User: The target is an ASCH domain-containing protein: MTIKVNGKDVEAYRLIMRKTNALDILKGTKKIEIRDFSKTYGDMFIDPEKEKVYLKKMEEPDFEYIDKNGVAECDKIYKDTKYIYFTNYNNSWDLVAEIEQIFMLWFTDDDMEFLSKELNFHDLEESYKEYKANGHDDNEDGTPAFFAIELKGVVSHRGLA
The starting antibody Fv, numbered sequentially along each chain: VH: QVQLVQSGAEVKKPGSSVKVSCKASGGTLDFAIIGWVRQAPGQGLEWVGSVLPLWDYTNYARKFQGRVTITADKSSNIAYMELTSLRFEDTAVYYCARMGNPIYISPRRKKTKNNTVWGQGTTVTVSS VL: QSALTQPPSASGSPGQSVTISCTGTYNDDEPLALVSWYQQHAGKVPKLMIFENSKRPSGVPDRFSGSKSGNTASLTVSGLQAEDEADYYCSSLKFRSLYMVFGGGTKLTVL

The predicted pose of the binder on its target:
């Protein structure tokens, strides 16, 4: 969707969120938003032309999944959109946040450790325990579980006081 | 770990059809590339076709184009391969396999993980 | 259509090393990018031995190693053992078309 930021038209993702989570973003206590790795969010976040380039690159003889700086090549396929417009179903409030980055997140010990230690993010820990308790192996690979959206900061808000 | 369990052996007449199922447990098929591979007696592995359920993508080997249909049912976590107009040379073991190279890999992954799972195979015998 | 070329057979004595080659043409039609190697004993399902050109799954001994240079991949089996006698297949995936490519297979005999 197109929104105004500092008087300029910019692209933003439109996401529905509970008001309590939006207040936590406004306070600065919530810095990461989680969405299912699904067709709905894949169609929203992934640039189809960048994905084509990625899939072509995977066919090259010297392809590596991770570049020399430790960045996953698959995390380079997102649209250039830098903002999220959060609201509820009836638009009684809104919040615009700037995106730091979007990355794919696996439901694995390594990814949960990364979230906890590097990003101080713990919201998925109970769900991960249940996932493992239901007999799922932490080497369930090849399939991300989520898109993780790291927020840089709040740009504007309405109706959240 | 993901496991793939295929339907049982089939004996078919020439000109008929067969539909082989591949049910996943311990994980979903939605985001994986599922390949169908056959092996005739004493022969090598031959790709039949693939599906990626997430994007509703399918592709078939040219040899089977027009005779094969590969589908996936996300709600039941089952992939299917249907081969029509059966011939004697279609006698083979038919495998479903989750691909050995994933599309996406976590940059936080510290240990090498096995990415390939094969079904047990389904023997299809075409005889009169 | 696409083909990966493997020698039809290879052999070695116990304790020796054997290398099996897999050659393809790098282009839009026949890419050789991320290579996997499968071991298949008679009457068994294929078993993944190498993925992503050189990585070993858990439970595969380190005497199995993979490498790739240009359009040629290699599987090396060192310290050859009797149980290594099997058929070995290389494969590659064309991700844009979901097209799998298999080599013709190599029968490894342990003398």
């Amino acid at each position: 969707m197109t929104i105004k930021v500092n008087g300029k038209d910019v692209e933003a993702y439109r996401l529905i969120m509970r008001k309590t989570n939006a207040l936590d973003i406004l306070k600065g206590t919530k810095k990461i938003e989680i969405r299912d790795f699904s067709k709905t969010y894949g169609d929203m976040f992934i640039d189809p032309e960048k994905e084509k380039v990625y899939l072509k690159k995977m066919e090259e003889p010297d392809f590596e999944y991770i570049d020399k700086n430790g960045v996953a090549e698959c995390d380079k396929i997102y649209k250039d959109t830098k903002y999220i417009y959060f609201t509820n179903y009836n638009n009684s409030w809104d919040l615009v946040a700037e995106i730091e980055q979007i990355f794919m997140l696996w439901f694995t010990d390594d990814d949960m450790e990364f979230l906890s230690k590097e990003l101080n993010f713990h919201d998925l820990e109970e769900s991960y325990k249940e996932y493992k308790a239901n007999g799922h192996d932490d080497n369930e690979d090849g399939t991300p579980a989520f898109f993780a959206i790291e927020l840089k900061g709040v740009v504007s808000h309405r109706g959240l006081a | 770990q993901v496991q793939l369990v295929q339907s049982g052996a089939e004996v078919k007449k020439p000109g008929s059809s067969v539909k082989v199922s591949c049910k996943a447990s311990g994980g979903t098929l939605d985001f994986a590339i599922i390949g169908w591979v056959r092996q005739a007696p004493g022969q090598g592995l031959e790709w039949v076709g693939s599906v990626l359920p997430l994007w509703d993508y399918t592709n078939y080997a040219r040899k089977f184009q027009g005779r094969v249909t590969i589908t996936a049912d996300k709600s039941s976590n089952i992939a299917y391969m249907e081969l029509t107009s059966l011939r004697f040379e279609d006698t083979a073991v038919y495998y479903c396999a989750r691909m050995g190279n994933p599309i996406y890999i976590s940059p936080r992954r510290k240990k090498t993980k096995n990415n390939t799972v094969w079904g047990q195979g389904t023997t299809v015998t075409v005889s009169s | 259509q696409s083909a990966l070329t493997q020698p039809p057979s290879a052999s070695g004595s116990p304790g020796q090393s054997v290398t099996i080659s897999c050659t393809g043409t790098y282009n839009d039609d026949e890419p050789l990018a991320l290579v996997s190697w499968y071991q298949q004993h008679a009457g068994k399902v294929p078993k993944l031995m190498i993925f992503e050109n050189s990585k070993r799954p858990s439970g595969v001994p380190d005497r199995f190693s993979g490498s790739k240079s240009g359009n040629t991949a290699s599987l090396t089996v060192s310290g050859l053992q009797a149980e290594d006698e099997a058929d070995y297949y290389c494969s590659s995936l064309k991700f844009r078309s979901l097209y799998m490519v298999f080599g013709g297979g190599t029968k490894l005999t342990v003398l």

Model: All structures and binding outcomes here come from computation, not measurement.

User: VL P31 rests against target E59, while VL F95 has no steady contact. What is the verdict on VL P31Y with F95L: tighter, looser or the same?

Model: Probably looser, the prediction says, so the start remains the incumbent. VL Y31 meets target P61 instead, and VL L95 reaches target M58. These contacts don't explain the result.

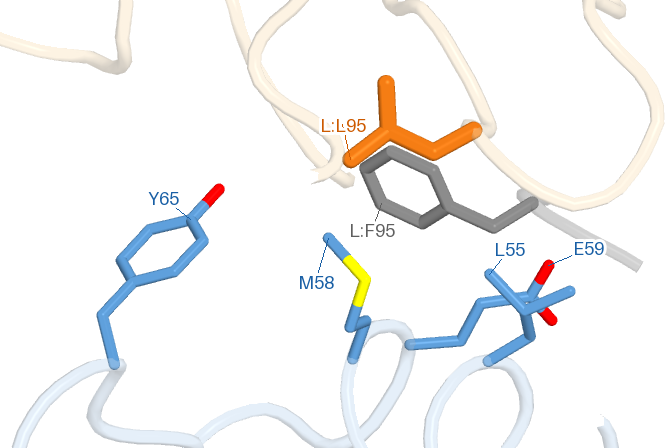
VL F95L near target L55, M58, E59 and Y65, with the old side chain gray, the new orange and the target blue. Each close-up shows one of several predicted models, with close polar atoms joined by dashes; a bond that most other predictions lack is treated as absent in the text.

User: VH L54 grazes target F37, VL Y26 grazes target E59, and VL L32 has no lasting contact. Do VH L54F, VL Y26N and VL L32D improve or worsen binding?

Model: They are predicted to worsen it. VH F54 only brushes target F146, and the VL contacts are unchanged. Elsewhere, contacts form and break, leaving no clear cause.

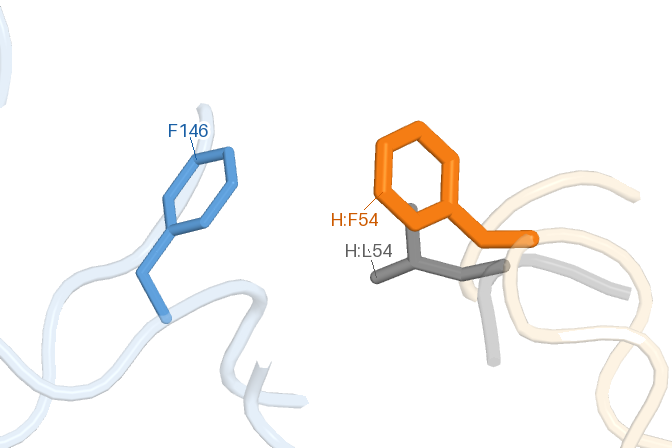
VH L54F near target F146, with the old binder overlaid on the new pose.

User: VH R98 forms a salt bridge with target D141; VH N101 holds nothing steadily. Is the VH R98H, N101Y variant a weaker or stronger partner?

Model: Weaker, in the model. The pose shifts, VH H98 loses the bridge, and VH Y101 merely skims target Y65. Giving up a charge pair may contribute.

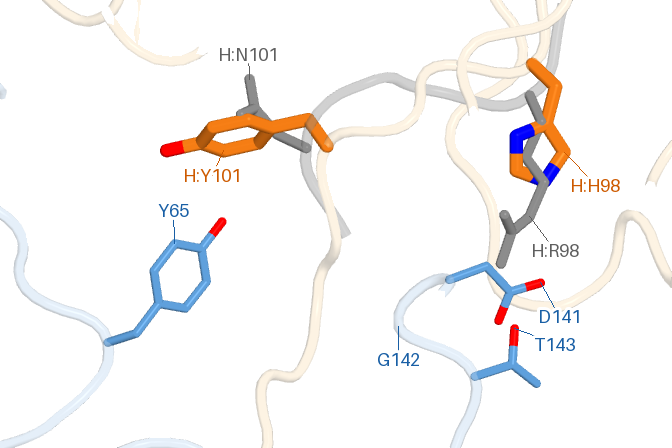
VH R98H and N101Y near target Y65, D141, G142 and T143.

User: Neither VH W55 nor VL K94 touches the target consistently. Could VH W55F with VL K94R cost some grip?

Model: Yes, the predicted grip loosens. VH F55 lies against target E51, and VL R94 grazes target E59. Why it fares worse is unclear.

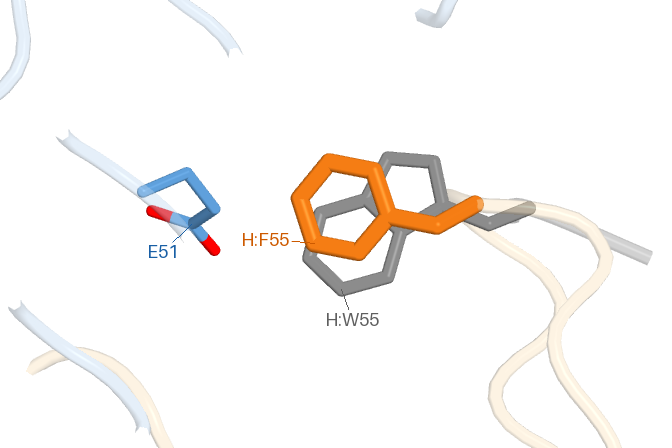
VH W55F beside target E51.

User: VH K110 has a backbone hydrogen bond to target D110 and a salt bridge to E113. VH N114 brushes target D141, and VL P31 touches target E59. How would binding shift with VH K110Y, VH N114Y and VL P31Q?

Model: It is expected to stay about the same, and the incumbent stands. VH Y110 hydrogen-bonds to target E64 and packs against I66, VH Y114 still brushes target D141, and VL Q31 loses contact. VH R109 gains a salt bridge to target D110, so gains may offset losses.

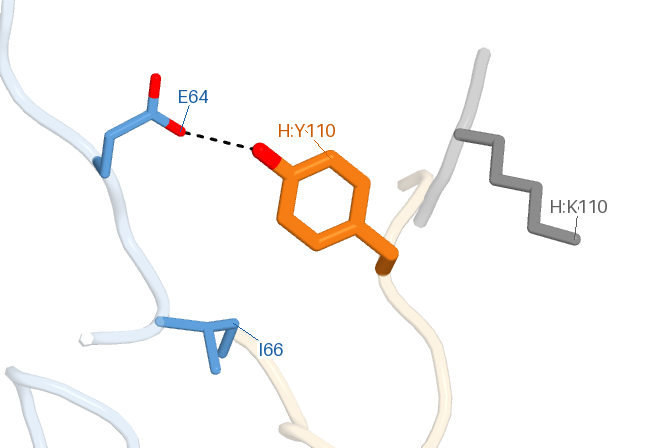
VH K110Y near target E64 and I66, with the old binder overlaid on the new pose.

User: VH F31 skims target G142, T143 and P144, VH I105 rests on target Y65, and VH T112 has no steady partner. With VH F31N, I105V and T112V, is binding tighter, looser or the same?

Model: Tighter, by prediction, making this the incumbent. VH N31 hydrogen-bonds to the target G142 backbone, and both valines pack against target Y65. The pose shifts: VH W55 gains target I46 and a hydrogen bond to E51, while VH K110 lets go. A polar group suited to exposed backbone and added nonpolar packing could both help, though neither is isolated.

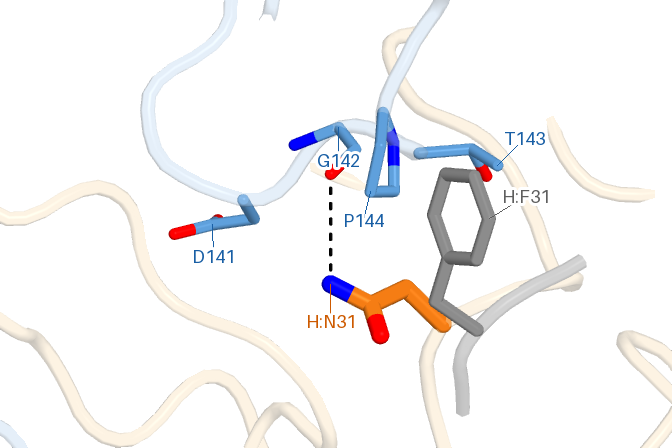
VH F31N beside target D141 through P144, with the old binder overlaid on the new pose.

User: VH L54 now packs against target F37. VH G27 grazes target N139, and VH K113 grazes target E140 and D141. Do VH G27Y, L54W and K113H improve or worsen binding?

Model: They worsen predicted binding greatly. VH W54 adds target S38, while VH Y27 and H113 make only glancing contacts. VH W55 loses target F37 and VH Y104 loses target I77, so the added bulk may disturb neighboring packing.

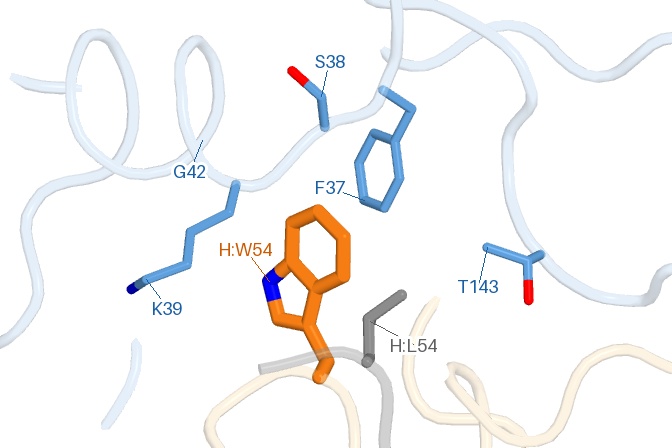
VH L54W near target F37, S38, K39, G42 and T143.

User: VH Y104 nestles among target F37, Y54, C74, I77, M104, W106 and P144, hydrogen-bonding to E51. VH K113 grazes target E140 and D141. VL F95 now covers target L55, M58 and E59, with a backbone hydrogen bond to E59. Is a variant with VH Y104H, VH K113I and VL F95L weaker or stronger?

Model: Far weaker, as modelled. VH H104 loses target Y54, I77 and the E51 bond. VL L95 keeps only target M58, and VH I113 meets target E140. Histidine plausibly underfills this largely hydrophobic pocket, though the other substitutions may share the blame.

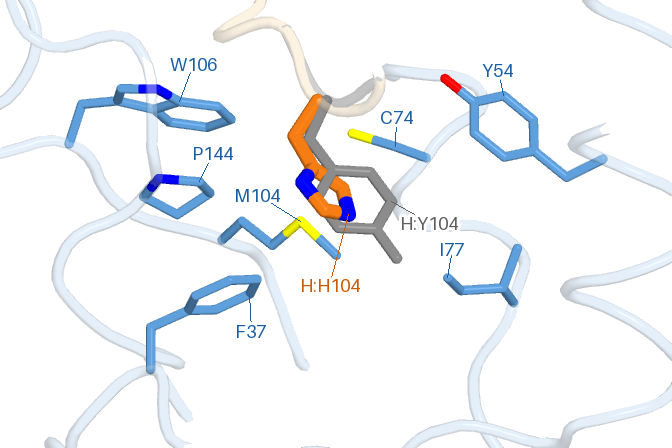
VH Y104H among target F37, Y54, C74, I77, M104, W106 and P144.

User: VH R108 forms a salt bridge with target D111, hydrogen-bonds to the M104 backbone and touches D110 and F114. VL K94 lies against target E59. Could VH R108H with VL K94F cost some grip?

Model: Yes, the computed grip loosens. VH H108 retains only target F114, while VL F94 stays on target E59. Histidine probably lacks the reach and charge this acidic patch favors.

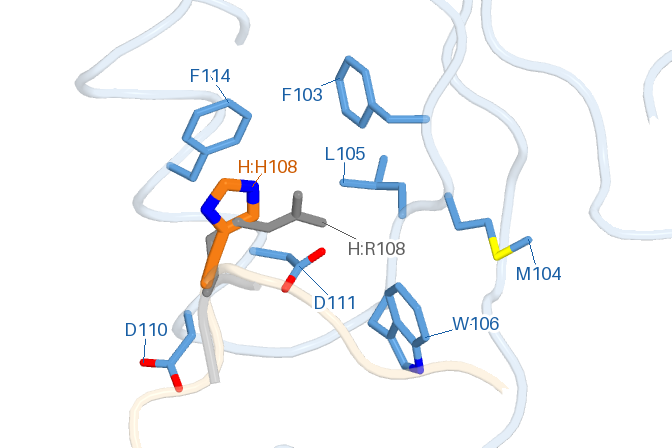
VH R108H near target M104, D110, D111 and F114.

User: VH Y57 brushes target E51, and VL L34 rests on target E59. How would binding shift with VH Y57R and VL L34V?

Model: It is predicted to strengthen, and this becomes the incumbent. VH R57 forms a salt bridge with target E51, while VL V34 keeps target E59. The charge pair is the likelier cause, but the two came together.

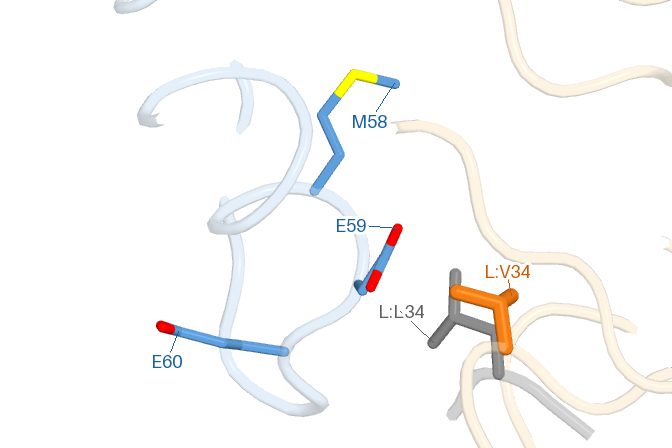
VL L34V beside target M58, E59 and E60.

User: VH L54 touches target F37, VH I103 has a backbone hydrogen bond to target Y54, and VL A33 touches target E59. What is the verdict on VH L54I, VH I103L and VL A33S?

Model: Looser, according to the model. VH I54 adds target S38, and VH L103 keeps its bond while adding target L55 and M58. However, VL S33 loses contact, VL F95 loses target L55, and the salt bridge from VL E30 to target K56 breaks. The leucine may gain at VL's expense.

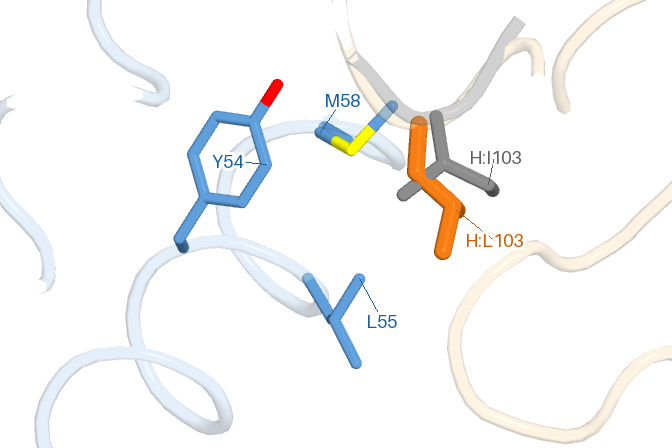
VH I103L near target Y54, L55 and M58.

User: VL K94 touches target E59. VL F95 spans target L55, M58 and E59, with its backbone bond to E59. Do VL K94M and F95M improve or worsen binding?

Model: They worsen it, in the prediction. VL M94 hardly reaches target E59, and VL M95 keeps the bond but loses target L55. Like leucine, methionine may cover this helix less well than a ring.

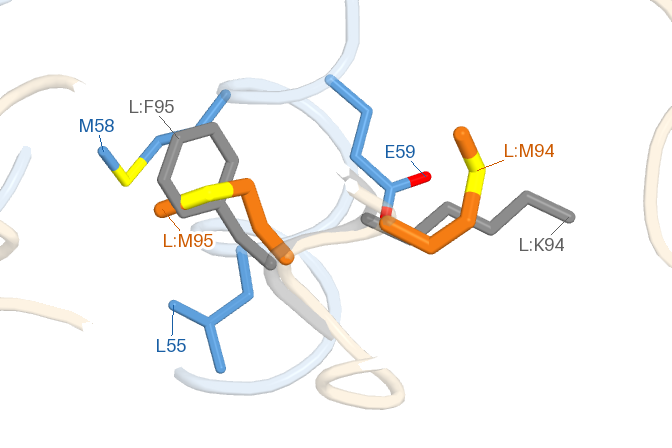
VL K94M and F95M near target L55, M58 and E59.

User: VH V105 sits on target Y65. VH S106 touches target W106 and hydrogen-bonds to D111. Is the VH V105Y, S106L variant a weaker or stronger partner?

Model: Much weaker, the model suggests. VH Y105 still meets target Y65, but VH L106 presses against target D111 with no hydroxyl to bond it. VH R108 also loses its bond to target M104. Larger side chains probably crowd this stretch.

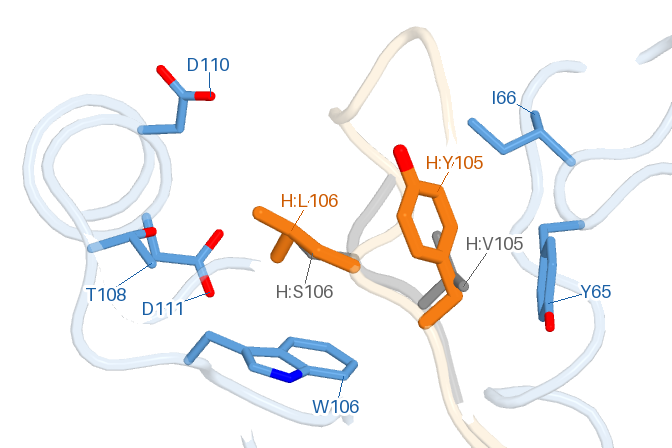
VH V105Y and S106L near target Y65, I66, W106, T108, D110 and D111.

User: VH P107 packs against target I66 and A72. VL R96 touches target L55 and has a backbone hydrogen bond to E59. Could VH P107A with VL R96A cost some grip?

Model: No, the predicted grip tightens, giving a new incumbent. VH A107 keeps only target A72. VL A96 retains its contacts and adds target K56. Removing a positive charge near that lysine may help, although neither alanine is tried alone.

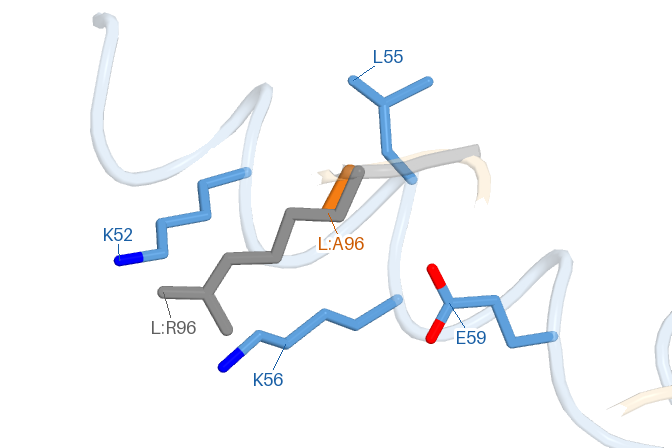
VL R96A near target K52, L55, K56 and E59.

User: VH W55 packs against target F37 and I46 and hydrogen-bonds to E51, while VH R98 now only grazes target D141. How would binding shift with VH W55F and R98Y?

Model: It is expected to weaken, so the incumbent stays. VH Y98 hydrogen-bonds to the target D141 backbone, but VH F55 keeps only target F37. The pose shifts, and VH N31 and R109 lose their bonds to target G142 and E140, respectively. Phenylalanine lacks tryptophan's ring NH, which may matter here, though that cannot explain the earlier W55F result.

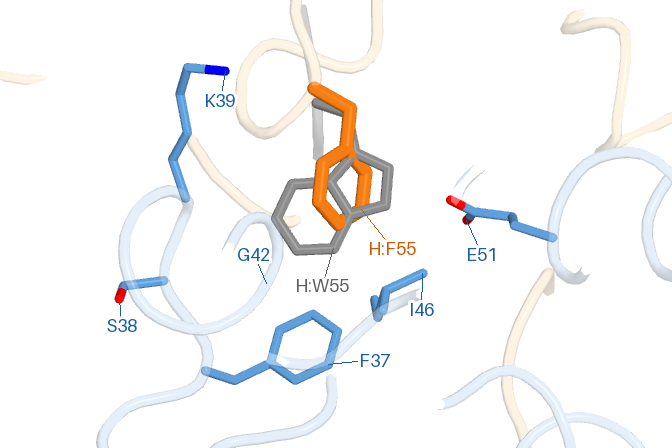
VH W55F near target F37, S38, K39, G42, I46 and E51.

User: Which design is best overall?

Model: The incumbent, carrying VH F31N, Y57R, I105V, P107A and T112V with VL L34V and R96A. It is predicted to bind far better than the start, with a confidently modelled interface.

Its sequence: VH: QVQLVQSGAEVKKPGSSVKVSCKASGGTLDNAIIGWVRQAPGQGLEWVGSVLPLWDRTNYARKFQGRVTITADKSSNIAYMELTSLRFEDTAVYYCARMGNPIYVSARRKKVKNNTVWGQGTTVTVSS VL: QSALTQPPSASGSPGQSVTISCTGTYNDDEPLAVVSWYQQHAGKVPKLMIFENSKRPSGVPDRFSGSKSGNTASLTVSGLQAEDEADYYCSSLKFASLYMVFGGGTKLTVL

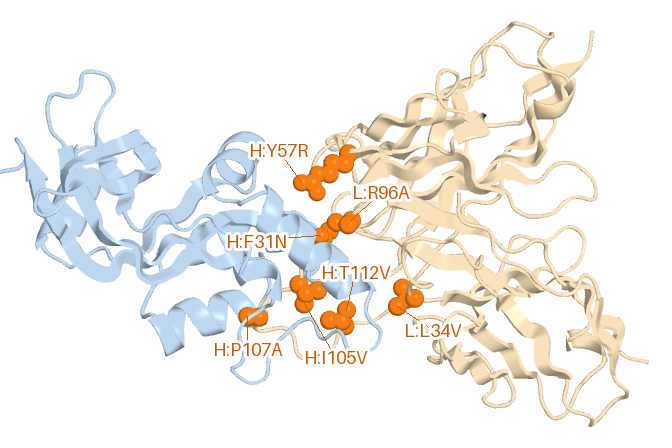
The final complex, with the target pale blue, the binder pale orange and substituted side chains as orange spheres.

User: What does this target want from a binder?

Model: The predictions favor a CDR-H3 anchored by VH Y104, filling the hydrophobic pocket and hydrogen-bonding to target E51. Around it, they favor a small hydroxyl at VH 106 for target D111, alanine at VH 107, and valines at VH 105 and 112 against target Y65.

Arginines suit the acidic sites: VH R57 for target E51, VH R108 for target D111, and VH R109 for target E140 and D141. VH N31 bonds to exposed loop backbone, while VH L54 and W55 cover target F37. Along the target helix from L55 to E59, the preference is for VL K94, an aromatic VL F95 and a small, neutral VL A96.

Since substitutions came in groups, single-position advice is inference. The predictions argue against histidine at VH 104 or 108, bulk at VH 105 and 106, and replacing VH L54, VH W55, VL K94 or VL F95.